The target is a DUF6873 domain-containing protein from an Omnitrophica bacterium.

Target sequence: MENNIENIRARHMRVNQGYVKCSIIPVDDRRIITSDKGIKTAWEKAGGIALFVRPGNIKLPGYKTGFIGGTAGVTDKQVLFAGNLRMHPDAKAIRNFIKKSGKGIVELYNGPLYDVGTILLSKA

Starting nanobody, numbered sequentially along the chain: DVQLVESGGGLVQAGGSLGLSCAASGTTSNFIAVGWYRQAPGKQREMVATSFRPGGTVYADSAKGRFTISRDNAKNTVYLQMNSLKPEDTAVYYCNYLSVSSSGRLENYWGQGTQVTVSS

Structure prediction before any mutation:
């Protein structure tokens, strides 16, 4: 159980692309936000806490929509979004879920969420 | 501490082009996003373009197809090439660096701004 959580988390922390990485915001070591119901189910079976959010309403040039995981970067203290959550239909749920982790939210600009790919917030 | 100095502003006729630059001094190796914002008189500051590390770029709708953000990492400088300028592009333009501190907090750095005036 703990290995499944760590494996999913480690894979998403190391991989700059791939469907699973793009579909998840790893809020903390127990909490994820995901637009994929299968990922939510697997995470919960491994003992984690998952928020499902509707796919869509995320800008990605050349596509109808981007993925929630590509909109955010996570530090020990904060979750950064490329844009503003108010443009997402599940904004309130996302804010409350992140607040329960004790982390703050930084919305970089006033506009729709953009899928910019992985936002790397690792130490230099 | 990071200090940012914008340059390249000025007066240009509508339809013309202008290149802005923003030179960063101090510790800039750990920025995660760089961008350009603008503020016209009586309006709120708005994002024009943001470049994320490792590479996603976002443009405001008003800038798409006309403006291009780019970086020269060797010079710690970010650029905004503005083409097909319109009078409504008249504003003070600010560069912005976003970094992560050693404590894990996101920190914004802003320049003093450079005036762009587009005459009709």
């Amino acid at each position: 159980m703990e290995n499944n959580i760590e494996n999913i988390r480690a894979r998403h922390m190391r991989v700059n692309q791939g469907y699973v990485k793009c579909s998840i915001i790893p809020v903390d070591d127990r909490r994820i936000i995901t637009s994929d119901k299968g990922i939510k189910t697997a995470w919960e079976k491994a003992g984690g806490i998952a928020l499902f959010v509707r796919p869509g309403n995320i800008k990605l040039p050349g596509y109808k929509t981007g993925f929630i995981g590509g909109t955010a970067g996570v530090t020990d203290k904060q979750v950064l979004f490329a844009g503003n959550l108010r443009m997402h239909p599940d904004a309130k749920a996302i804010r409350n879920f992140i607040k329960k982790s004790g982390k703050g939210i930084v919305e970089l600009y006033n506009g729709p969420l953009y899928d910019v790919g992985t936002i790397l917030l690792s130490k230099a | 501490d990071v200090q940012l100095v914008e340059s390249g502003g000025g007066l240009v006729q509508a339809g013309g082009s202008l290149g802005l630059s923003c030179a960063a001094s101090g510790t800039t190796s750990n920025f995660i996003a760089v961008g350009w914002y603008r503020q016209a008189p009586g309006k709120q500051r708005e994002m024009v373009a943001t470049s994320f590390r490792p590479g996603g770029t976002v443009y405001a709708d008003s800038a798409k197809g006309r403006f291009t953000i780019s970086r020269d990492n060797a010079k710690n400088t970010v650029y905004l090439q503005m083409n097909s300028l319109k009078p409504e592009d008249t504003a003070v333009y600010y560069c912005n660096y976003l970094s992560v501190s050693s404590s894990g907090r996101l920190e914004n750095y802003w320049g003093q701004g450079t005036q762009v005036t587009v005459s009709s």

All structures and outcomes here are computed predictions, and none comes from an experiment.

V58I/L106M is predicted to be severely damaging relative to the starting nanobody. Originally, Val58 in CDR2 rests against target Tyr109 and Tyr114, while Leu106 in CDR3 lies against target Gln78, Leu80 and Val106 and makes a backbone hydrogen bond to Gln78. The mutant cannot be placed reliably on the target. Both mutations keep a hydrophobic side chain, which suggests that shape matters at one or both sites.

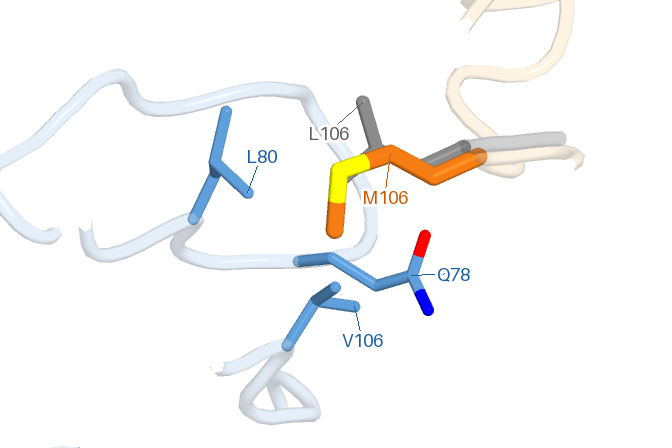
L106M laid onto the earlier pose beside target Gln78, Leu80 and Val106, with the old side chain gray, the new one orange and target residues blue. Throughout, dashed lines are the polar contacts of just the one model drawn; the text follows the consensus of the predictions, so the two can differ.

For F52N/R105D, the prediction is heavy damage. Phe52 in CDR2 covers a hydrophobic patch of target Ala82, Leu108, Tyr109, Val116 and Ile119, and Arg105 in CDR3 lies along target Lys77. No dependable complex emerges after the change. A small, polar asparagine probably covers that patch poorly, though the aspartate may contribute.

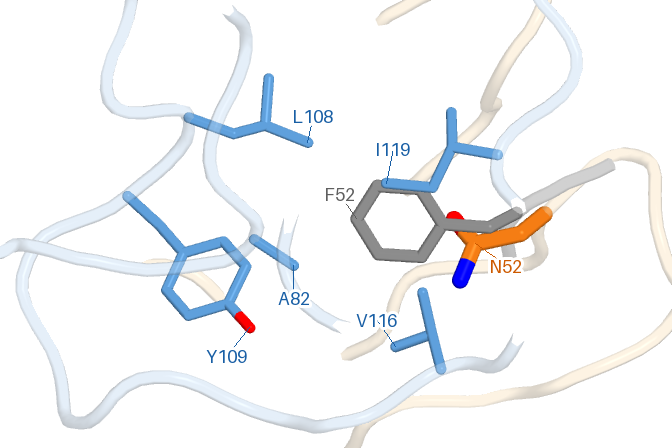
F52N laid onto the earlier pose, with target Ala82, Leu108, Tyr109, Val116 and Ile119.

G104F alone is predicted to be very damaging. Gly104 in CDR3 makes a backbone hydrogen bond to target Thr75, whereas the mutant has no well-defined binding mode. The loop may need a backbone shape that favors glycine, or there may be no room for a ring.

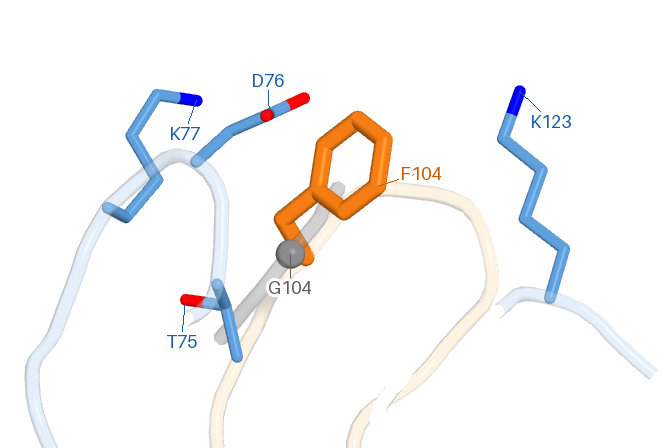
G104F laid onto the earlier pose, near target Thr75, Asp76, Lys77 and Lys123.

Pairing R53F/L106M is predicted to do severe damage. Arg53 in CDR2 only grazes target Thr118, Ile119 and Leu120, while binder Leu106 sits on the patch around target Leu80. The mutant's placement is too uncertain to read contacts from. Both designs containing L106M fare badly, casting suspicion on the flexible methionine, but neither isolates it.

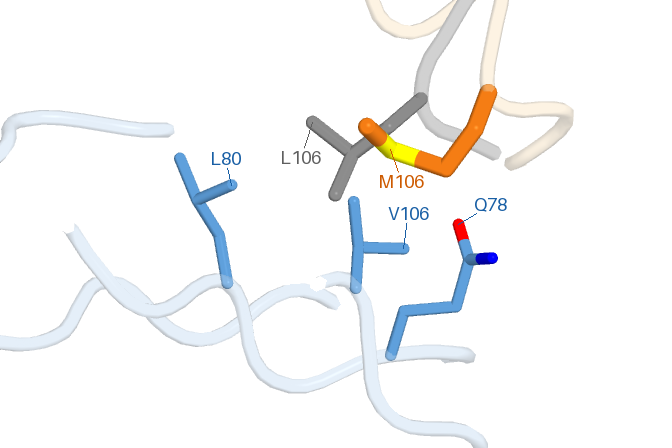
L106M laid onto the earlier pose, facing target Gln78, Leu80 and Val106.

F52D/R105L comes out as strongly damaging in the prediction. It replaces the binder's Phe52 ring and the arginine beside target Lys77, and yields no reliable complex. Burying a charged aspartate against target Leu108, Val116 and Ile119 would be costly, a plausible cause, although the new leucine's share is unknown.

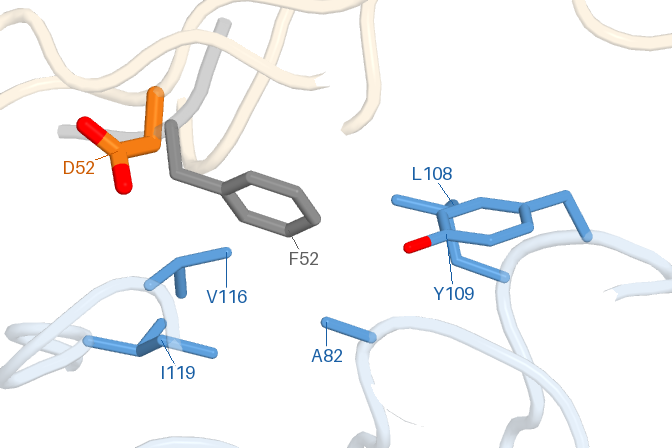
F52D laid onto the earlier pose, among target Ala82, Leu108, Tyr109, Val116 and Ile119.

P54H is predicted to be advantageous, and this design becomes the current lead. Pro54 in CDR2 contacts target Thr118 and Leu120, and histidine keeps the Leu120 contact. Nearby, binder Gly56 gains a backbone-to-backbone hydrogen bond with target Val116. In CDR3, Leu106 picks up target Leu121, while Val100 loses target Thr75. Removing proline's rigid ring may let CDR2 settle against the target backbone.

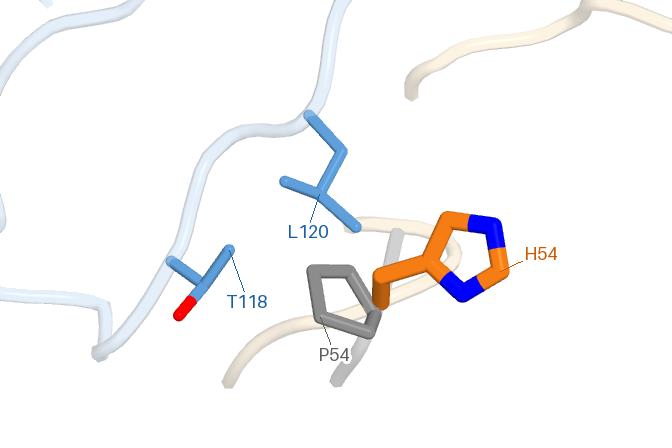
P54H with target Thr118 and Leu120.

Against this lead, L98N/S101T is predicted to be damaging. Leu98 in CDR3 nestles against target Leu80 and Leu108, but asparagine only brushes Leu108. Binder residue 101 hardly reaches target Lys123 as either serine or threonine. Lost hydrophobic packing at 98 is the likelier cause, and a gained contact between binder Val100 and target Leu121 does not make up the difference.

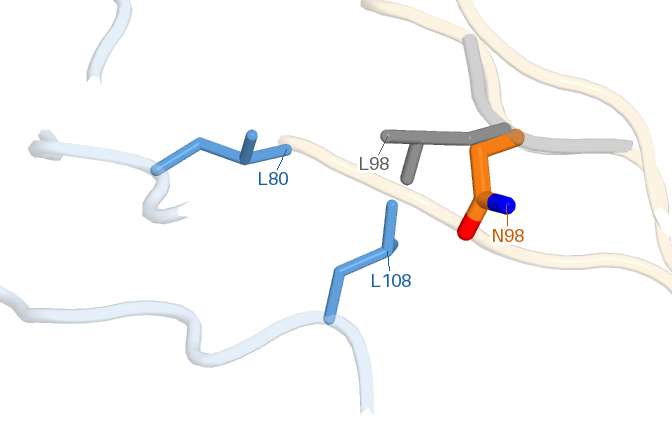
L98N with target Leu80 and Leu108.

N30D is predicted to be tolerated, with essentially no change, and is not carried forward. Asn30 in CDR1 touches target Ala124, the last residue of the chain shown, while aspartate finds no consistent partner. That contact appears to contribute little.

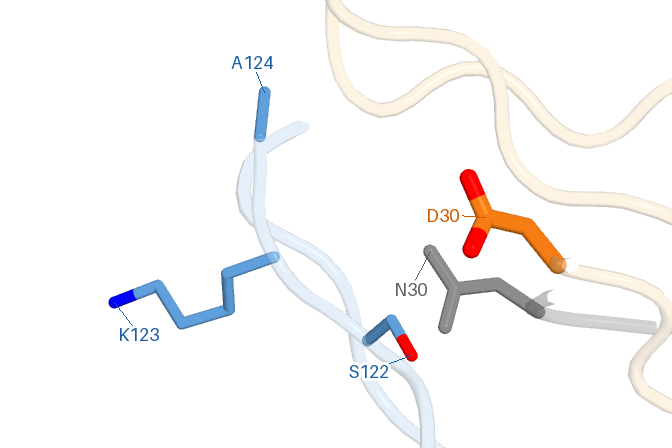
N30D near target Ser122, Lys123 and Ala124.

The prediction for Y59W/L98I is a damaging one. Residue 59 in CDR2 only skims target Tyr114 with either ring. Binder Ile98 keeps target Leu108 but loses Leu80, while binder Val100 gains contacts with target Thr75 and Leu121, and binder Arg105 with target Lys77. Leucine's branching may be better suited to spanning both target leucines, though an effect of the tryptophan cannot be excluded.

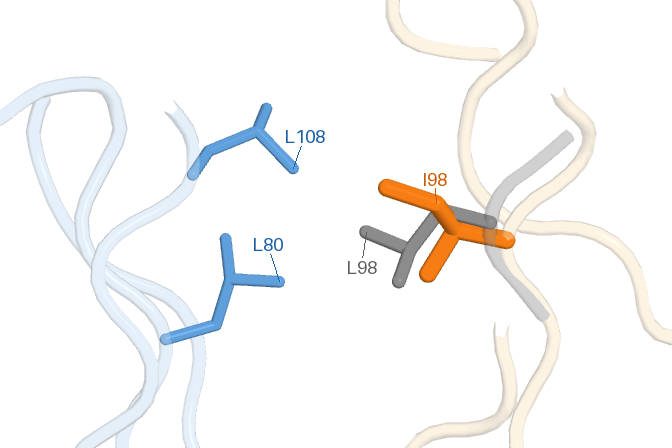
L98I beside target Leu80 and Leu108.

G55E is predicted to be severely damaging. Gly55 in CDR2 lies lightly against target Val116 and Thr118. With glutamate, the nanobody docks differently, and residue 55 makes a backbone hydrogen bond to target Asp29. A charged side chain probably does not fit where the loop approaches the target backbone.

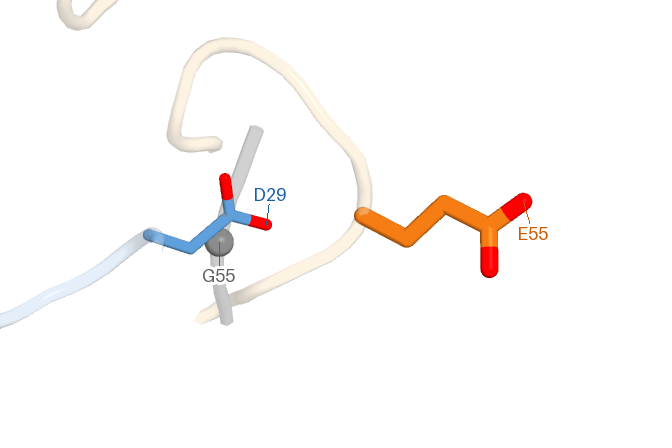
G55E and target Asp29, with the old binder laid onto the new pose.

Next door, H54K is predicted to be damaging. Binder His54 rests on target Leu120, whereas lysine, in an altered docking arrangement, contacts target Pro26, Asp28 and Asp29 and hydrogen bonds to the Pro26 backbone. The positive charge may favor this acidic patch over the original site. New contacts need not mean a better interface.

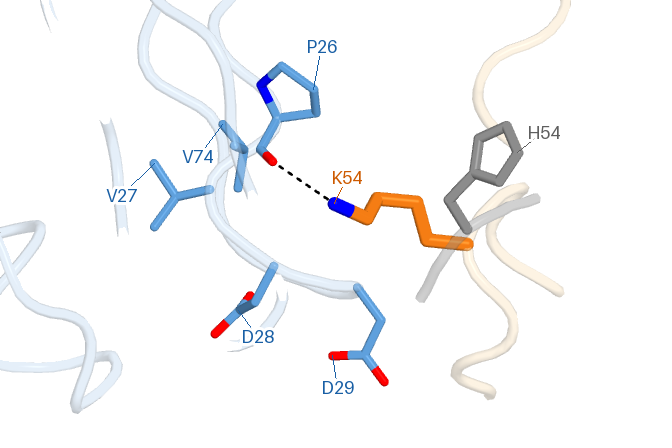
H54K with target Pro26, Asp28 and Asp29, the old binder laid onto the new pose.

Heavy damage is predicted for N30H/G104I. In the current lead, Asn30 touches target Ala124 and the Gly104 backbone bonds to target Thr75; the mutant has no trustworthy placement. Since position 30 accepts aspartate and position 104 does not accept phenylalanine, the bulky isoleucine is the stronger suspect.

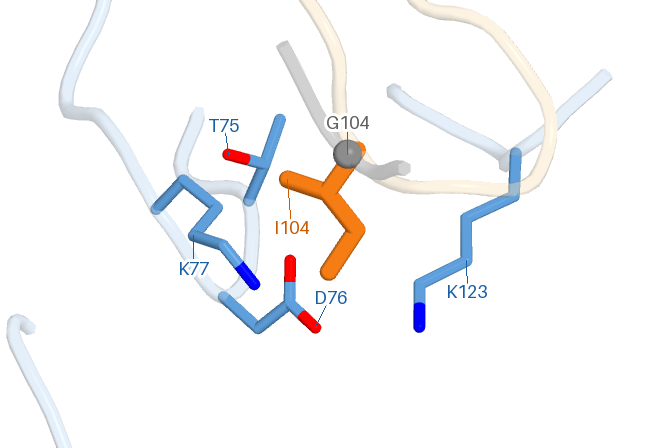
G104I laid onto the earlier pose, with target Thr75, Asp76, Lys77 and Lys123.

N30F/G104A is also predicted to be highly damaging. The same contacts with target Ala124 and Thr75 are at stake, and again no clear complex is modelled. Even a methyl group may be too much at binder position 104, although the phenylalanine at 30 could share the blame.

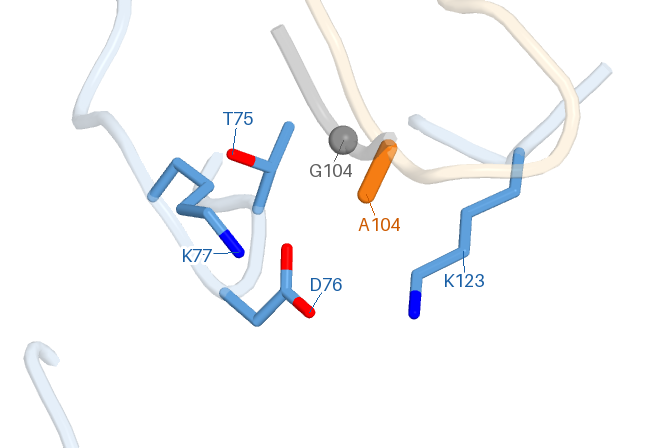
G104A laid onto the earlier pose, beside target Thr75, Asp76, Lys77 and Lys123.

F52M/L106F is predicted to be advantageous and joins P54H in the current lead. Binder Phe106 keeps the backbone hydrogen bond to target Gln78 and the packing against Gln78, Leu80 and Val106, and trades target Leu121 for Thr75. Binder Met52 holds target Val116 and Ile119 but gives up Ala82 and Leu108. Elsewhere, binder Arg105 gains target Gln78, binder Ile32 shifts from target Leu121 to Leu120, and binder His54 does the reverse. With less packing at 52, the larger ring at 106 is a plausible source of the gain, but neither mutation is tested alone.

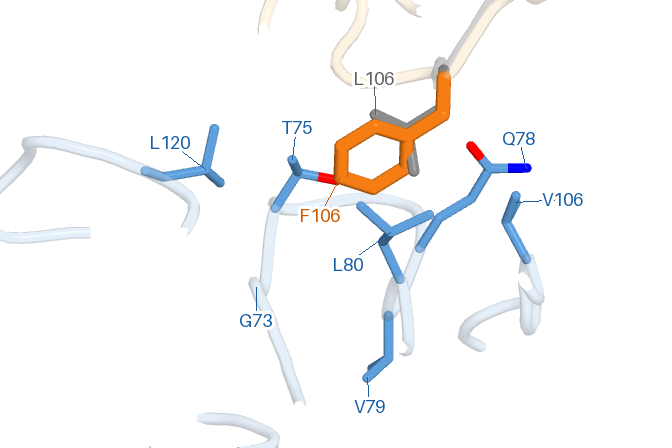
L106F among target Thr75, Gln78, Leu80, Val106 and Leu120.

M52F/R105W is advantageous in the prediction and becomes the current lead, retaining His54 and Phe106. The restored binder Phe52 recovers target Ala82 and Leu108 alongside Val116 and Ile119. Binder Trp105 lies against target Lys77 and Gln78, as arginine does. Its ring may cover their aliphatic portions while removing a positive charge beside the lysine. Either mutation, or both, could supply the benefit.

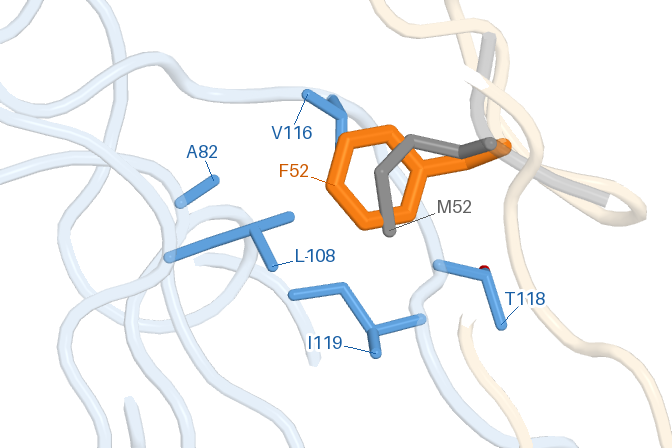
M52F with target Ala82, Leu108, Val116, Thr118 and Ile119.

Y59G/F106N is predicted to be severely damaging. In the current lead, Phe106 presses against target Thr75, Gln78, Leu80 and Leu120, while binder Tyr59 scarcely meets target Tyr114. The mutant cannot be positioned with confidence. Asparagine probably cannot replace the ring's packing, and glycine at 59 could also loosen the nanobody's own structure.

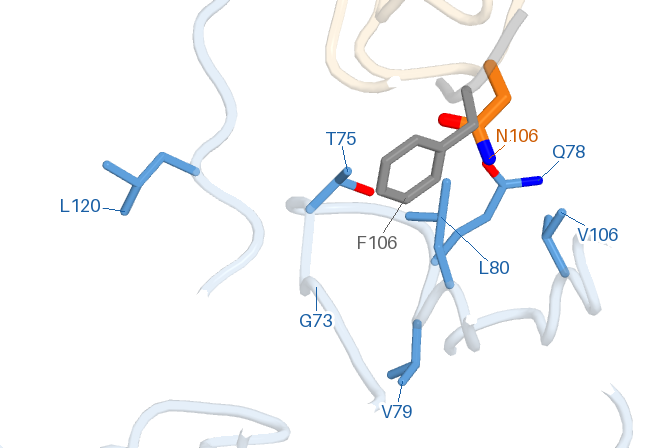
F106N laid onto the earlier pose, among target Thr75, Gln78, Leu80, Val106 and Leu120.

The best design overall is P54H/R105W/L106F, predicted to be far better than the start, with a confidently modelled interface.

Final sequence: DVQLVESGGGLVQAGGSLGLSCAASGTTSNFIAVGWYRQAPGKQREMVATSFRHGGTVYADSAKGRFTISRDNAKNTVYLQMNSLKPEDTAVYYCNYLSVSSSGWFENYWGQGTQVTVSS

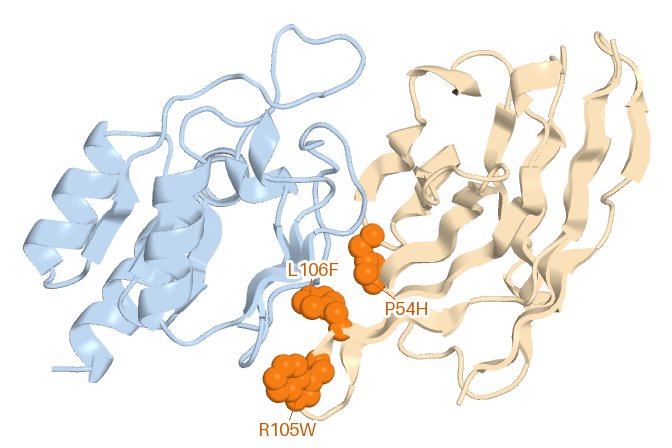
The final complex, with the target pale blue, the binder pale orange and the P54H, R105W and L106F side chains as orange spheres.

The predictions favor a binder that covers this target's hydrophobic surface with well-fitted side chains: phenylalanine at 52 over target Ala82, Leu108, Val116 and Ile119, leucine at 98 across target Leu80 and Leu108, and phenylalanine at 106 against target Thr75, Gln78, Leu80 and Leu120. Methionine at 52 is workable in combination with Phe106, and tryptophan at 105 suits the surface at target Lys77 and Gln78.

They also favor close backbone contact. In the best design, which has histidine at 54, binder Gly55 and Gly56 pair with the backbones of target Thr118 and Val116, and the backbones of binder Gly104 and Phe106 bond to target Thr75 and Gln78. Framework Tyr37, Met47 and Lys64 add contacts with target Leu108, Tyr109 and Tyr114 respectively, though no mutation tests them.

The predictions argue against glutamate at binder position 55, lysine at 54 and replacing Gly104. On the weaker evidence of paired mutations, they also disfavor small polar or charged residues at 52, 98 and 106, isoleucine at 98 and methionine at 106.